# Reading a nanobody interface on a DUF1798 protein

The target is a DUF1798 family protein, or possibly one domain of it.

Target sequence: MLQQCIESLMNDIIRIEHYFKASKDGQQFNFVMDIQPFTEKVDKHLSMLENYKVQVISLPLMNEKKYQLMIAHIKDLSVSCFFSKTSKKVFIDQFKAVKHELHYLNRMINT

Starting binder, a 113-residue nanobody: QVQLQESGGGLVQPGGSLRLSCAASGTGFRLYLLGWYRQAPGKERELVASIGGDDDTQYAESVEGRFTISRDNVKNTLYLQMNSLKPEDTAMYYCRDFTHRSWGQGTQVTVSS

Predicted complex (target, then binder):
Amino acid sequence: MLQQCIESLMNDIIRIEHYFKASKDGQQFNFVMDIQPFTEKVDKHLSMLENYKVQVISLPLMNEKKYQLMIAHIKDLSVSCFFSKTSKKVFIDQFKAVKHELHYLNRMINT
Amino acid sequence: QVQLQESGGGLVQPGGSLRLSCAASGTGFRLYLLGWYRQAPGKERELVASIGGDDDTQYAESVEGRFTISRDNVKNTLYLQMNSLKPEDTAMYYCRDFTHRSWGQGTQVTVSS
């Protein structure tokens, strides 16, 4: 179950990156048809991860603050990826941080 | 945490106008995905209008041409200009910040003769 939650979120950030590139290339996204369904899916995956919060924050390089920042960054990215005006520097910094943390979690649960 | 506070609701006759305001706290307001929802008695909360980080807007079919969503990024305030109001527009109106998943408390709009 925790492994599946992390895999789902890793897939979500892959989609976030694709949406960001598409929006920078000029693609427009519809709120009802595109944005809302995706953010609801991401939020569902985050709510499933919450069931494992104690296990996650107990890992050597995790704590409550890092967990909450990761959640907040994923929520922000899930919306900001759809807008061409989103700062590339801010987006990439947040995206890399989330990607690094999800890869760490994935490695730690597969040992 | 983003806090949202609506204002500007009230009682108005059919054909009248109101302007709703939603003051937001926090930074980065200009990039938020924001919207107005409404909930009439006995009905589900429904989207009225949205405005994205690119300032693109979307409206429910029932209000298009009558309502205008806008924002002031200096004042961190979202607006809904409601013209040609009808009794069926009577509802509690809520401000929504999709980026932070936050709701306001709501402001009542009543359209009655």

Numbering runs sequentially along each chain, rather than by an antibody scheme. The site combines helical residues, including target D43, K75, D76 and V79, with loops around target F31 and F83.

Every structure and binding effect here is computed, not measured. Each variant is compared with the parent sequence, the best design so far, and its changes carry forward only if it becomes the new parent.

## 1. L33->Y

Q: True or false: L33->Y is predicted to boost affinity.

A: False; predicted affinity goes down. The binder's L33, in CDR1, nestles against target F31, V79 and F83. With tyrosine, no reliable binding mode emerges, suggesting that this hydrophobic patch accommodates a large, hydroxyl-bearing ring poorly.

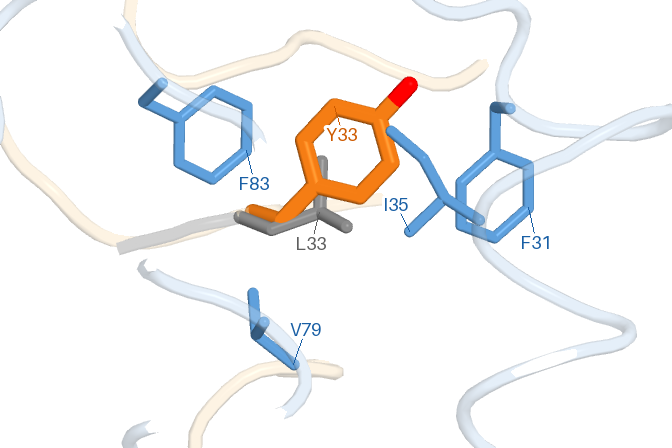
L33->Y is shown near target F31, I35, V79 and F83, with the old side chain gray, the new one orange and target residues blue. Here and below, any dashes link polar atoms that lie close in one sampled model; some don't hold up in repeat predictions, and the text doesn't count them.

## 2. G52->I/T99->D

Q: Is G52->I/T99->D predicted to bind worse than the parent sequence?

A: Yes, far worse. The binder's G52 (CDR2) grazes target F83, and its T99 (CDR3) grazes target K75, D76 and V79. The variant cannot be placed with confidence. Isoleucine may crowd CDR2, or aspartate may repel target D76; the pair cannot separate these possibilities.

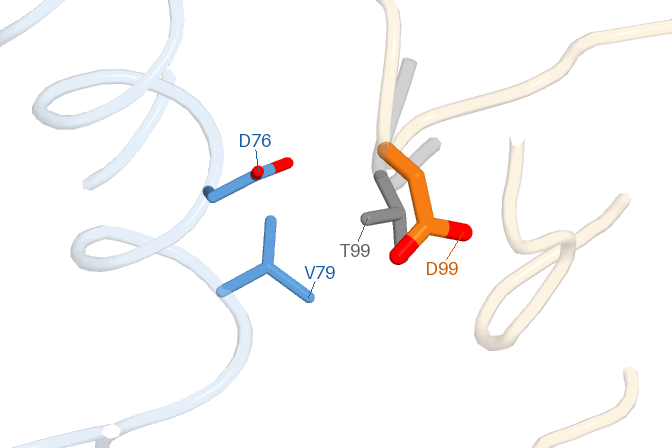
T99->D is shown beside target D76 and V79.

## 3. F98->G

Q: Going by the prediction, would I regret ordering F98->G?

A: No, predicted binding improves, and this becomes the parent sequence. The binder's F98 (CDR3) rests on target F31, whereas glycine only brushes target V79. Meanwhile, binder R30 gains a salt bridge to target D76, and binder Y32 meets target S80 and F83. Binder L31 leaves target K85, and binder L33 leaves target F83. Removing the ring may let CDR1 settle more favorably.

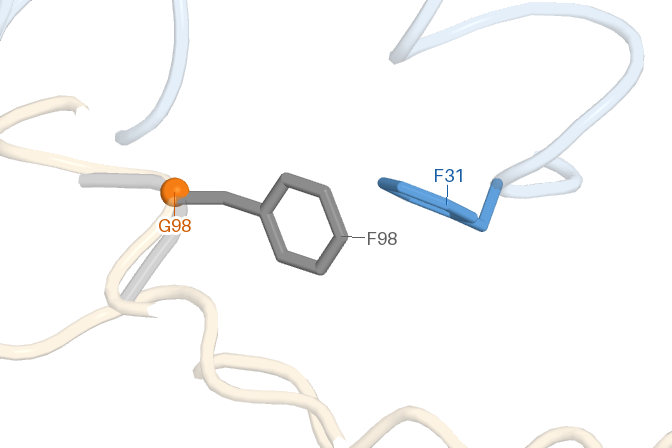
F98->G is shown beside target F31.

## 4. R101->S

Q: Should R101->S go into the affinity-maturation round?

A: No; it is predicted to undermine binding severely. The binder's R101 (CDR3) forms a salt bridge with target D43, lies along target K75, and hydrogen-bonds to that residue's backbone and to target S78. Serine lacks both the reach and the charge, which probably explains why no dependable complex emerges.

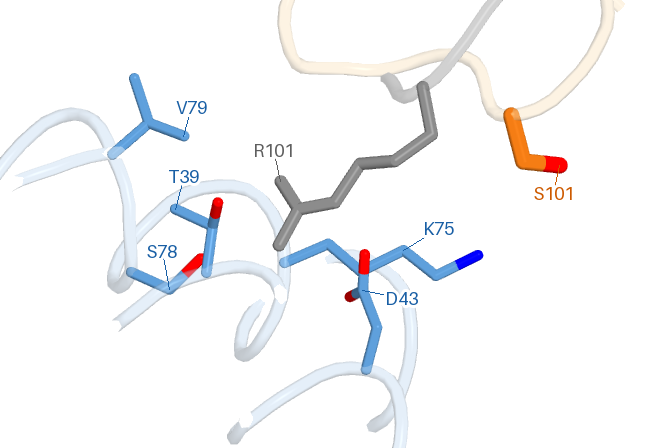
R101->S, laid onto the parent's pose, is shown with target D43, K75 and S78.

## 5. Y32->P/T99->N

Q: Does predicted binding rise after Y32->P/T99->N?

A: No, it falls sharply. In the parent sequence, binder Y32 covers target S80 and F83, while binder T99 touches target D76. The variant has no trustworthy placement. Proline removes an aromatic surface and may distort CDR1, though neither change is tested alone.

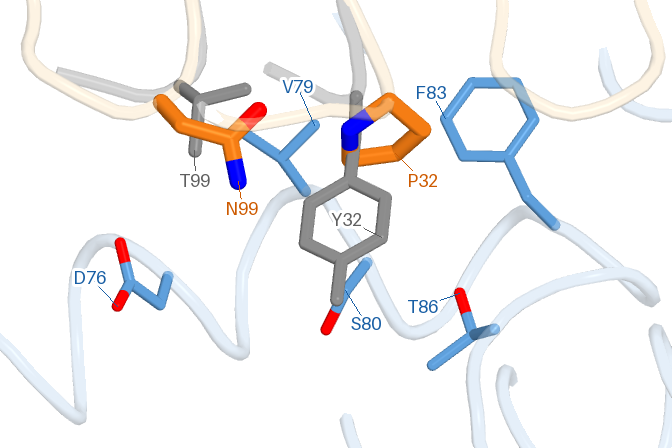
Y32->P/T99->N is shown with target D76, V79, S80 and F83.

## 6. G53->Y/R101->D

Q: Would G53->Y/R101->D be a predicted gain or loss for binding?

A: A large loss. The binder's G53 (CDR2) skims target F83 and K85, and its R101 pairs with target D43. Here the binding mode becomes uncertain. Replacing arginine with an acid near another acid is a plausible cause, leaving the tyrosine's effect unknown.

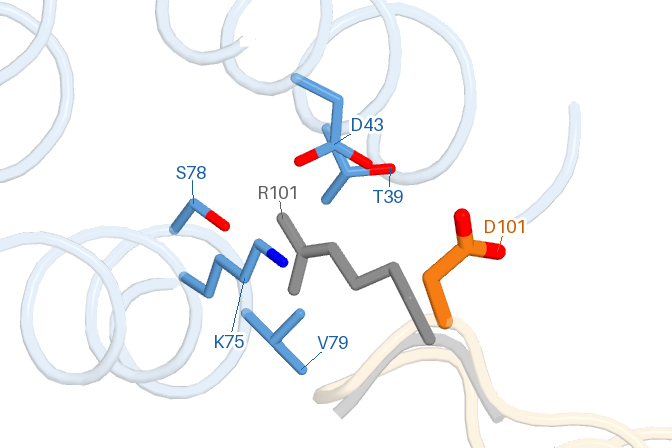
R101->D, laid onto the parent's pose, is shown with target D43, K75 and S78.

## 7. L33->V

Q: True or false: L33->V is expected to raise affinity.

A: False; predicted affinity drops steeply. Binder L33 contacts target F31 and V79, but valine yields no convincing complex. Since tyrosine also fares poorly, the patch seems to need leucine's particular length and shape.

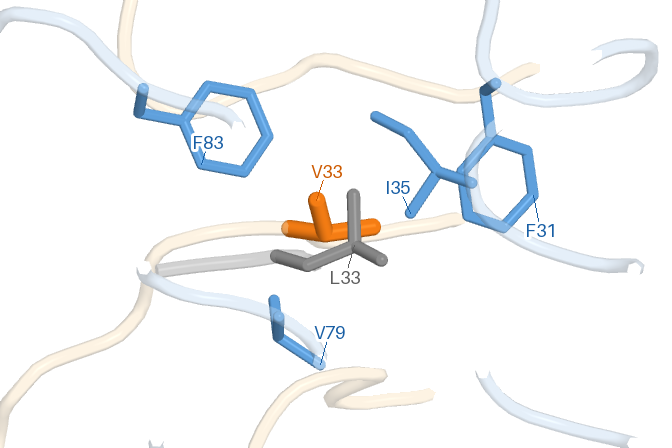
L33->V is shown among target F31, I35, V79 and F83.

## 8. D56->Y

Q: Is the nanobody a worse binder after D56->Y?

A: Yes, it is predicted to bind worse. The binder's D56 (CDR2) lightly touches target Q28 and F83, while tyrosine merely grazes target F29. Binder Q58 gains contact with target N30 and F31. These contacts do not explain the decline.

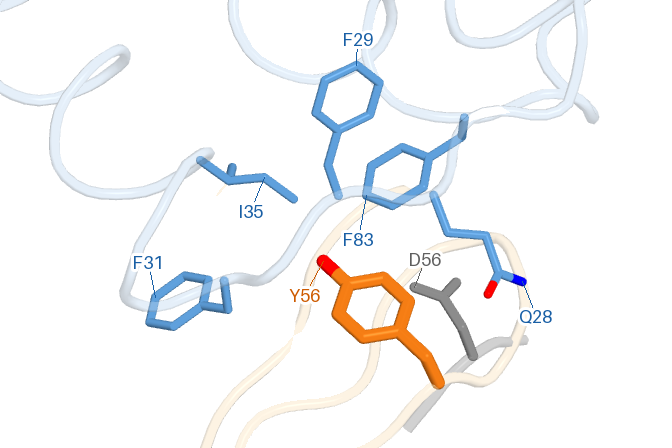
D56->Y is shown near target Q28, F29, F31 and F83.

## 9. G28->N/Q58->Y

Q: Is G28->N/Q58->Y something I'd regret ordering?

A: No, modelled binding improves, and both changes enter the parent sequence. At binder position 58 (CDR2), glutamine's hydrogen bond to the target F31 backbone gives way to a ring lying across target N30, F31 and V32. Binder R30 loses its salt bridge to target D76. Binder position 28 (CDR1) makes no lasting contact either way, so the broader aromatic surface is a plausible explanation, though not an isolated one.

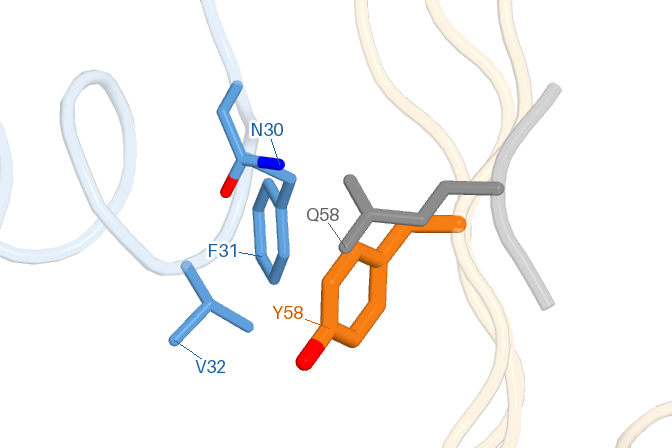
Q58->Y is shown with target N30, F31 and V32.

## 10. Y32->R

Q: Does Y32->R belong in the affinity-maturation round?

A: It is optional; predicted binding is about the same, and the parent sequence stays. Binder Y32 contacts target S80, F83 and T86, whereas arginine only brushes F83. Binder R30 leaves target V90, and binder D55 loses its salt bridge to target K85. Renewed contacts, binder L31 with target K85 and binder L33 with target F83, may compensate.

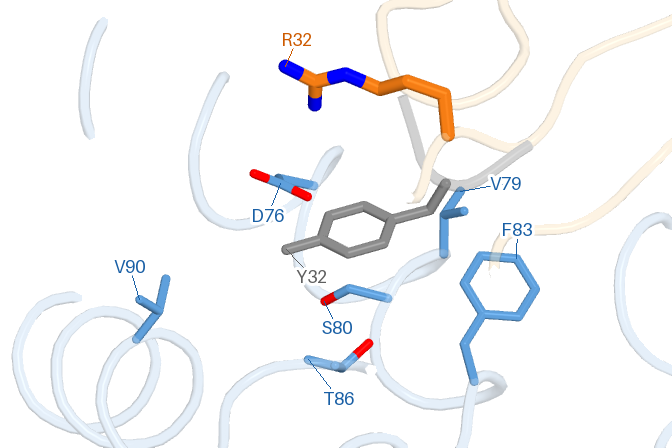
Y32->R is shown near target S80, F83 and T86.

## 11. R30->Y/R101->H

Q: Does computed binding rise after R30->Y/R101->H?

A: No, it falls. The nanobody also sits differently. The binder's R30 (CDR1) touches target V90, but tyrosine just skims target H18. Binder H101 abandons arginine's network around target D43 for target Q4, E7 and S8, hydrogen-bonding to E7 and S8. Shorter and mostly neutral, histidine may be unable to hold the original orientation, though both changes could contribute.

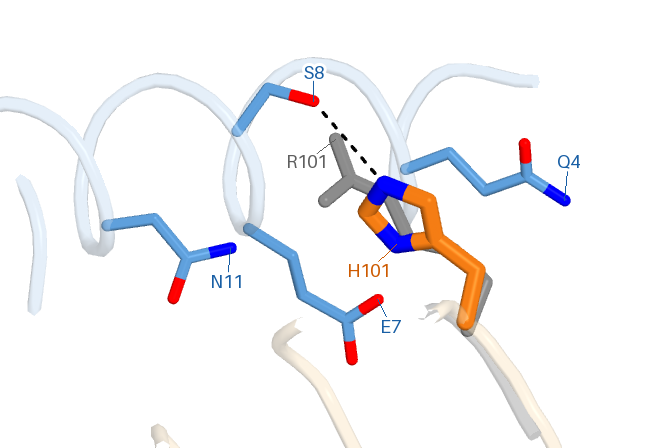
R101->H is shown with target Q4, E7, S8 and N11, with the old binder laid onto the new pose.

## 12. S50->G/D55->N

Q: Is S50->G/D55->N a gain or a loss for predicted binding?

A: A loss. In the binder's CDR2, glycine keeps little of S50's contact with target F31, and neutral asparagine gives up D55's salt bridge to target K85. Binder L33 reaches target I35, but binder R30, Y32 and Y58 lose target V90, T86 and N30, respectively. Lost charge pairing or looser contact could be responsible.

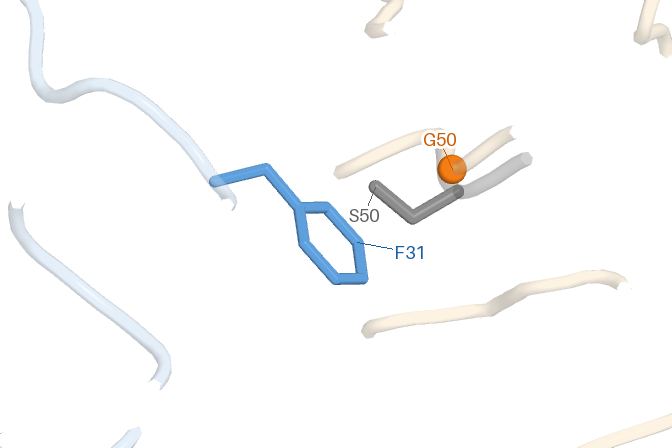
S50->G is shown beside target F31.

## 13. S50->Q/G52->T

Q: True or false: S50->Q/G52->T should boost computed affinity.

A: False; predicted affinity goes down. Binder Q50 keeps serine's contact with target F31, and binder T52 meets target F83 more fully than glycine does. However, binder R30, Y32 and D54 lose side contacts with target V90, T86 and S84, respectively. The added bulk may nudge neighboring residues out of place.

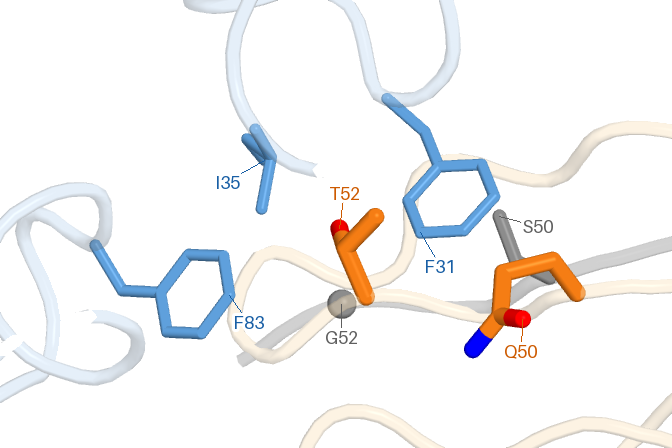
S50->Q/G52->T is shown with target F31, I35 and F83.

## 14. Y58->S/T99->G

Q: Does Y58->S/T99->G bind worse than the parent sequence in the model?

A: Yes, predicted binding is weaker. Serine at binder position 58 gives up tyrosine's hold on target N30, F31 and V32. Binder T99 rests against target D76, while glycine only skims target K75, D76 and V79. Both changes remove contact surface, so either may matter.

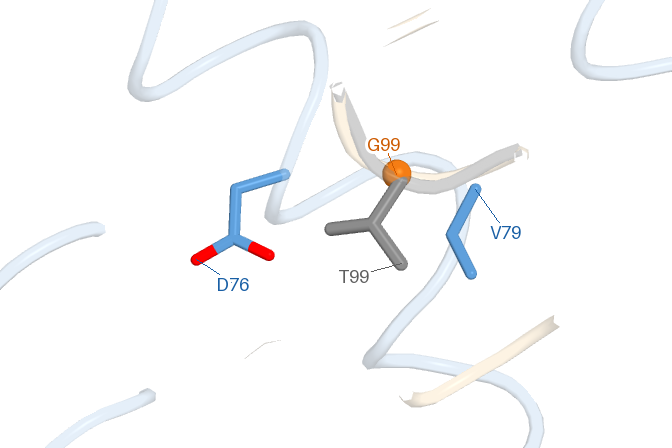
T99->G is shown beside target D76 and V79.

## 15. G52->V/D54->Q

Q: Would ordering G52->V/D54->Q be a cause for regret?

A: Probably; predicted binding gets much worse. The binder's D54 (CDR2) sits against target F83 and S84, hydrogen-bonding to the S84 side chain and the backbone of target S84 and K85. Glutamine keeps none of this. Binder V52 gains contact with target F31 and F83, and CDR1 contacts reshuffle, with binder R30 regaining target D76 and binder L33 losing target V79. These gains apparently cannot offset the losses.

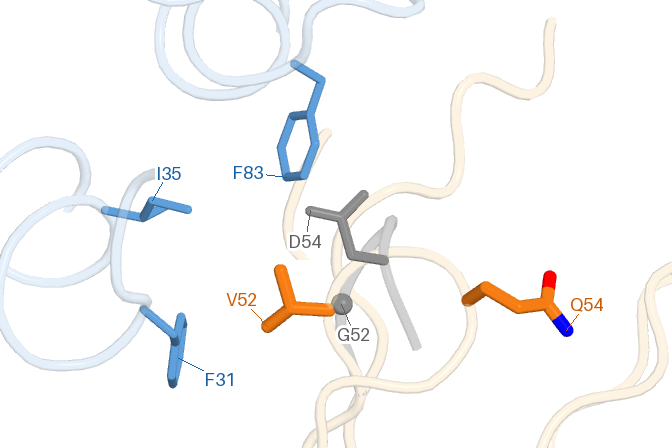
G52->V/D54->Q is shown with target F31, I35 and F83, with the old binder laid onto the new pose.

## 16. D54->R

Q: Should D54->R be taken into affinity maturation?

A: No; it greatly undermines predicted binding. Binder D54's short carboxylate suits the hydrogen-bond donors of the target's S84–K85 loop. Arginine is long, positive and unable to accept those bonds, and the variant finds no reliable placement. This single change suggests that the aspartate is an anchor.

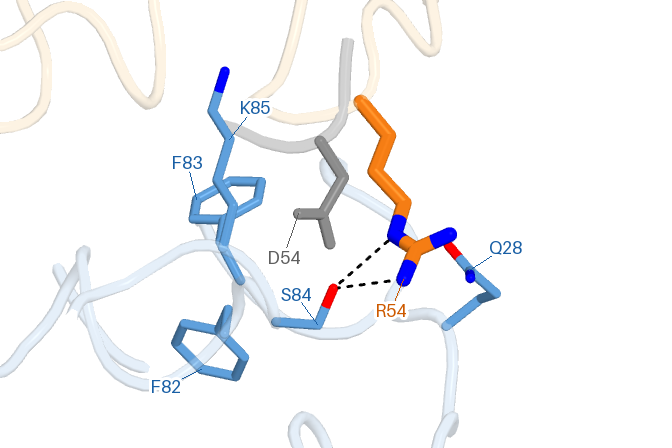
D54->R is shown near target F83, S84 and K85.

## 17. T99->I

Q: Does modelled binding rise after T99->I?

A: No, it falls a long way. Isoleucine at binder position 99 keeps threonine's contact with target D76 and adds target V79. Binder L33 regains target F83, while binder R30 and Y58 lose target V90 and N30, respectively. The contacts hardly explain so large a drop, though a bulky nonpolar group may shield target D76 from water without offering a hydrogen bond.

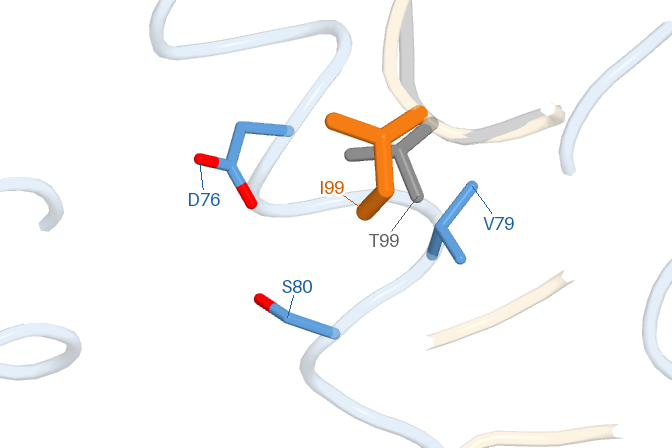
T99->I is shown with target D76, V79 and S80.

## 18. G53->L/T99->N

Q: Would G53->L/T99->N be a gain or a loss in expected binding?

A: A gain, and both changes are kept. Binder L53 lies against target F83 and K85, which glycine only skims. Binder N99 turns threonine's simple contact with target D76 into a hydrogen bond and also touches target V79. Binder L33 and D56 gain contact with target F83, while binder Y58 loses target N30. Neither change can claim the credit alone. T99->N also appears in variant 5, whose poor prediction may therefore owe more to the proline.

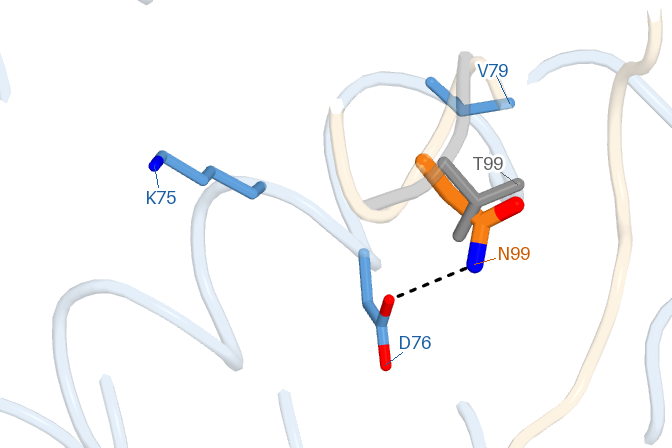
T99->N is shown with target K75, D76 and V79.

## What the target wants

The best design overall is variant 18, carrying G28->N/G53->L/Q58->Y/F98->G/T99->N. It is predicted to bind far better than the start, with a confidently modelled interface.

Final sequence: QVQLQESGGGLVQPGGSLRLSCAASGTNFRLYLLGWYRQAPGKERELVASIGLDDDTYYAESVEGRFTISRDNVKNTLYLQMNSLKPEDTAMYYCRDGNHRSWGQGTQVTVSS

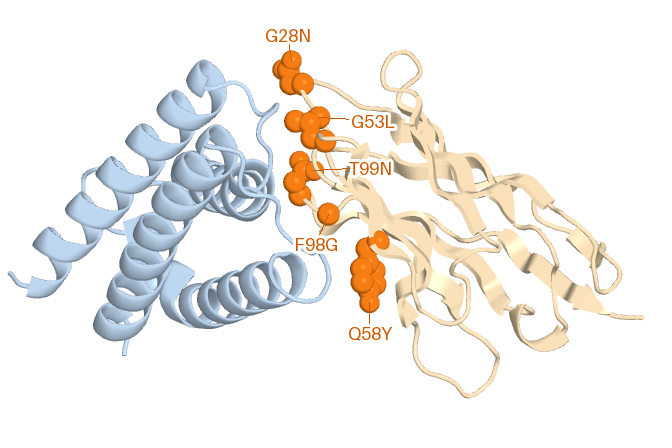
The final complex shows the target in pale blue, the binder in pale orange and side chains that differ from the start as orange spheres.

The predictions favor two polar anchors on the binder: R101, reaching target D43, K75 and S78, and D54, accepting hydrogen bonds from the target's S84–K85 loop. Between them, target F31, V79 and F83 appear to want a close hydrophobic fit from binder L33, with binder L47 and S50 also meeting target F31. Glycine is favored over phenylalanine at binder position 98.

With less certainty, because they come from paired changes, the predictions favor an aromatic ring at binder position 58, leucine at 53, a hydrogen-bonding asparagine at 99 and aspartate at 55 opposite target K85. Binder position 32 tolerates either tyrosine or arginine.

The predictions argue against replacing either anchor, resizing binder L33, or placing isoleucine at binder position 99 or tyrosine at 56. Every variant with a branched side chain at binder position 52 also fares worse, though always alongside another change, so glycine is the cautious choice there.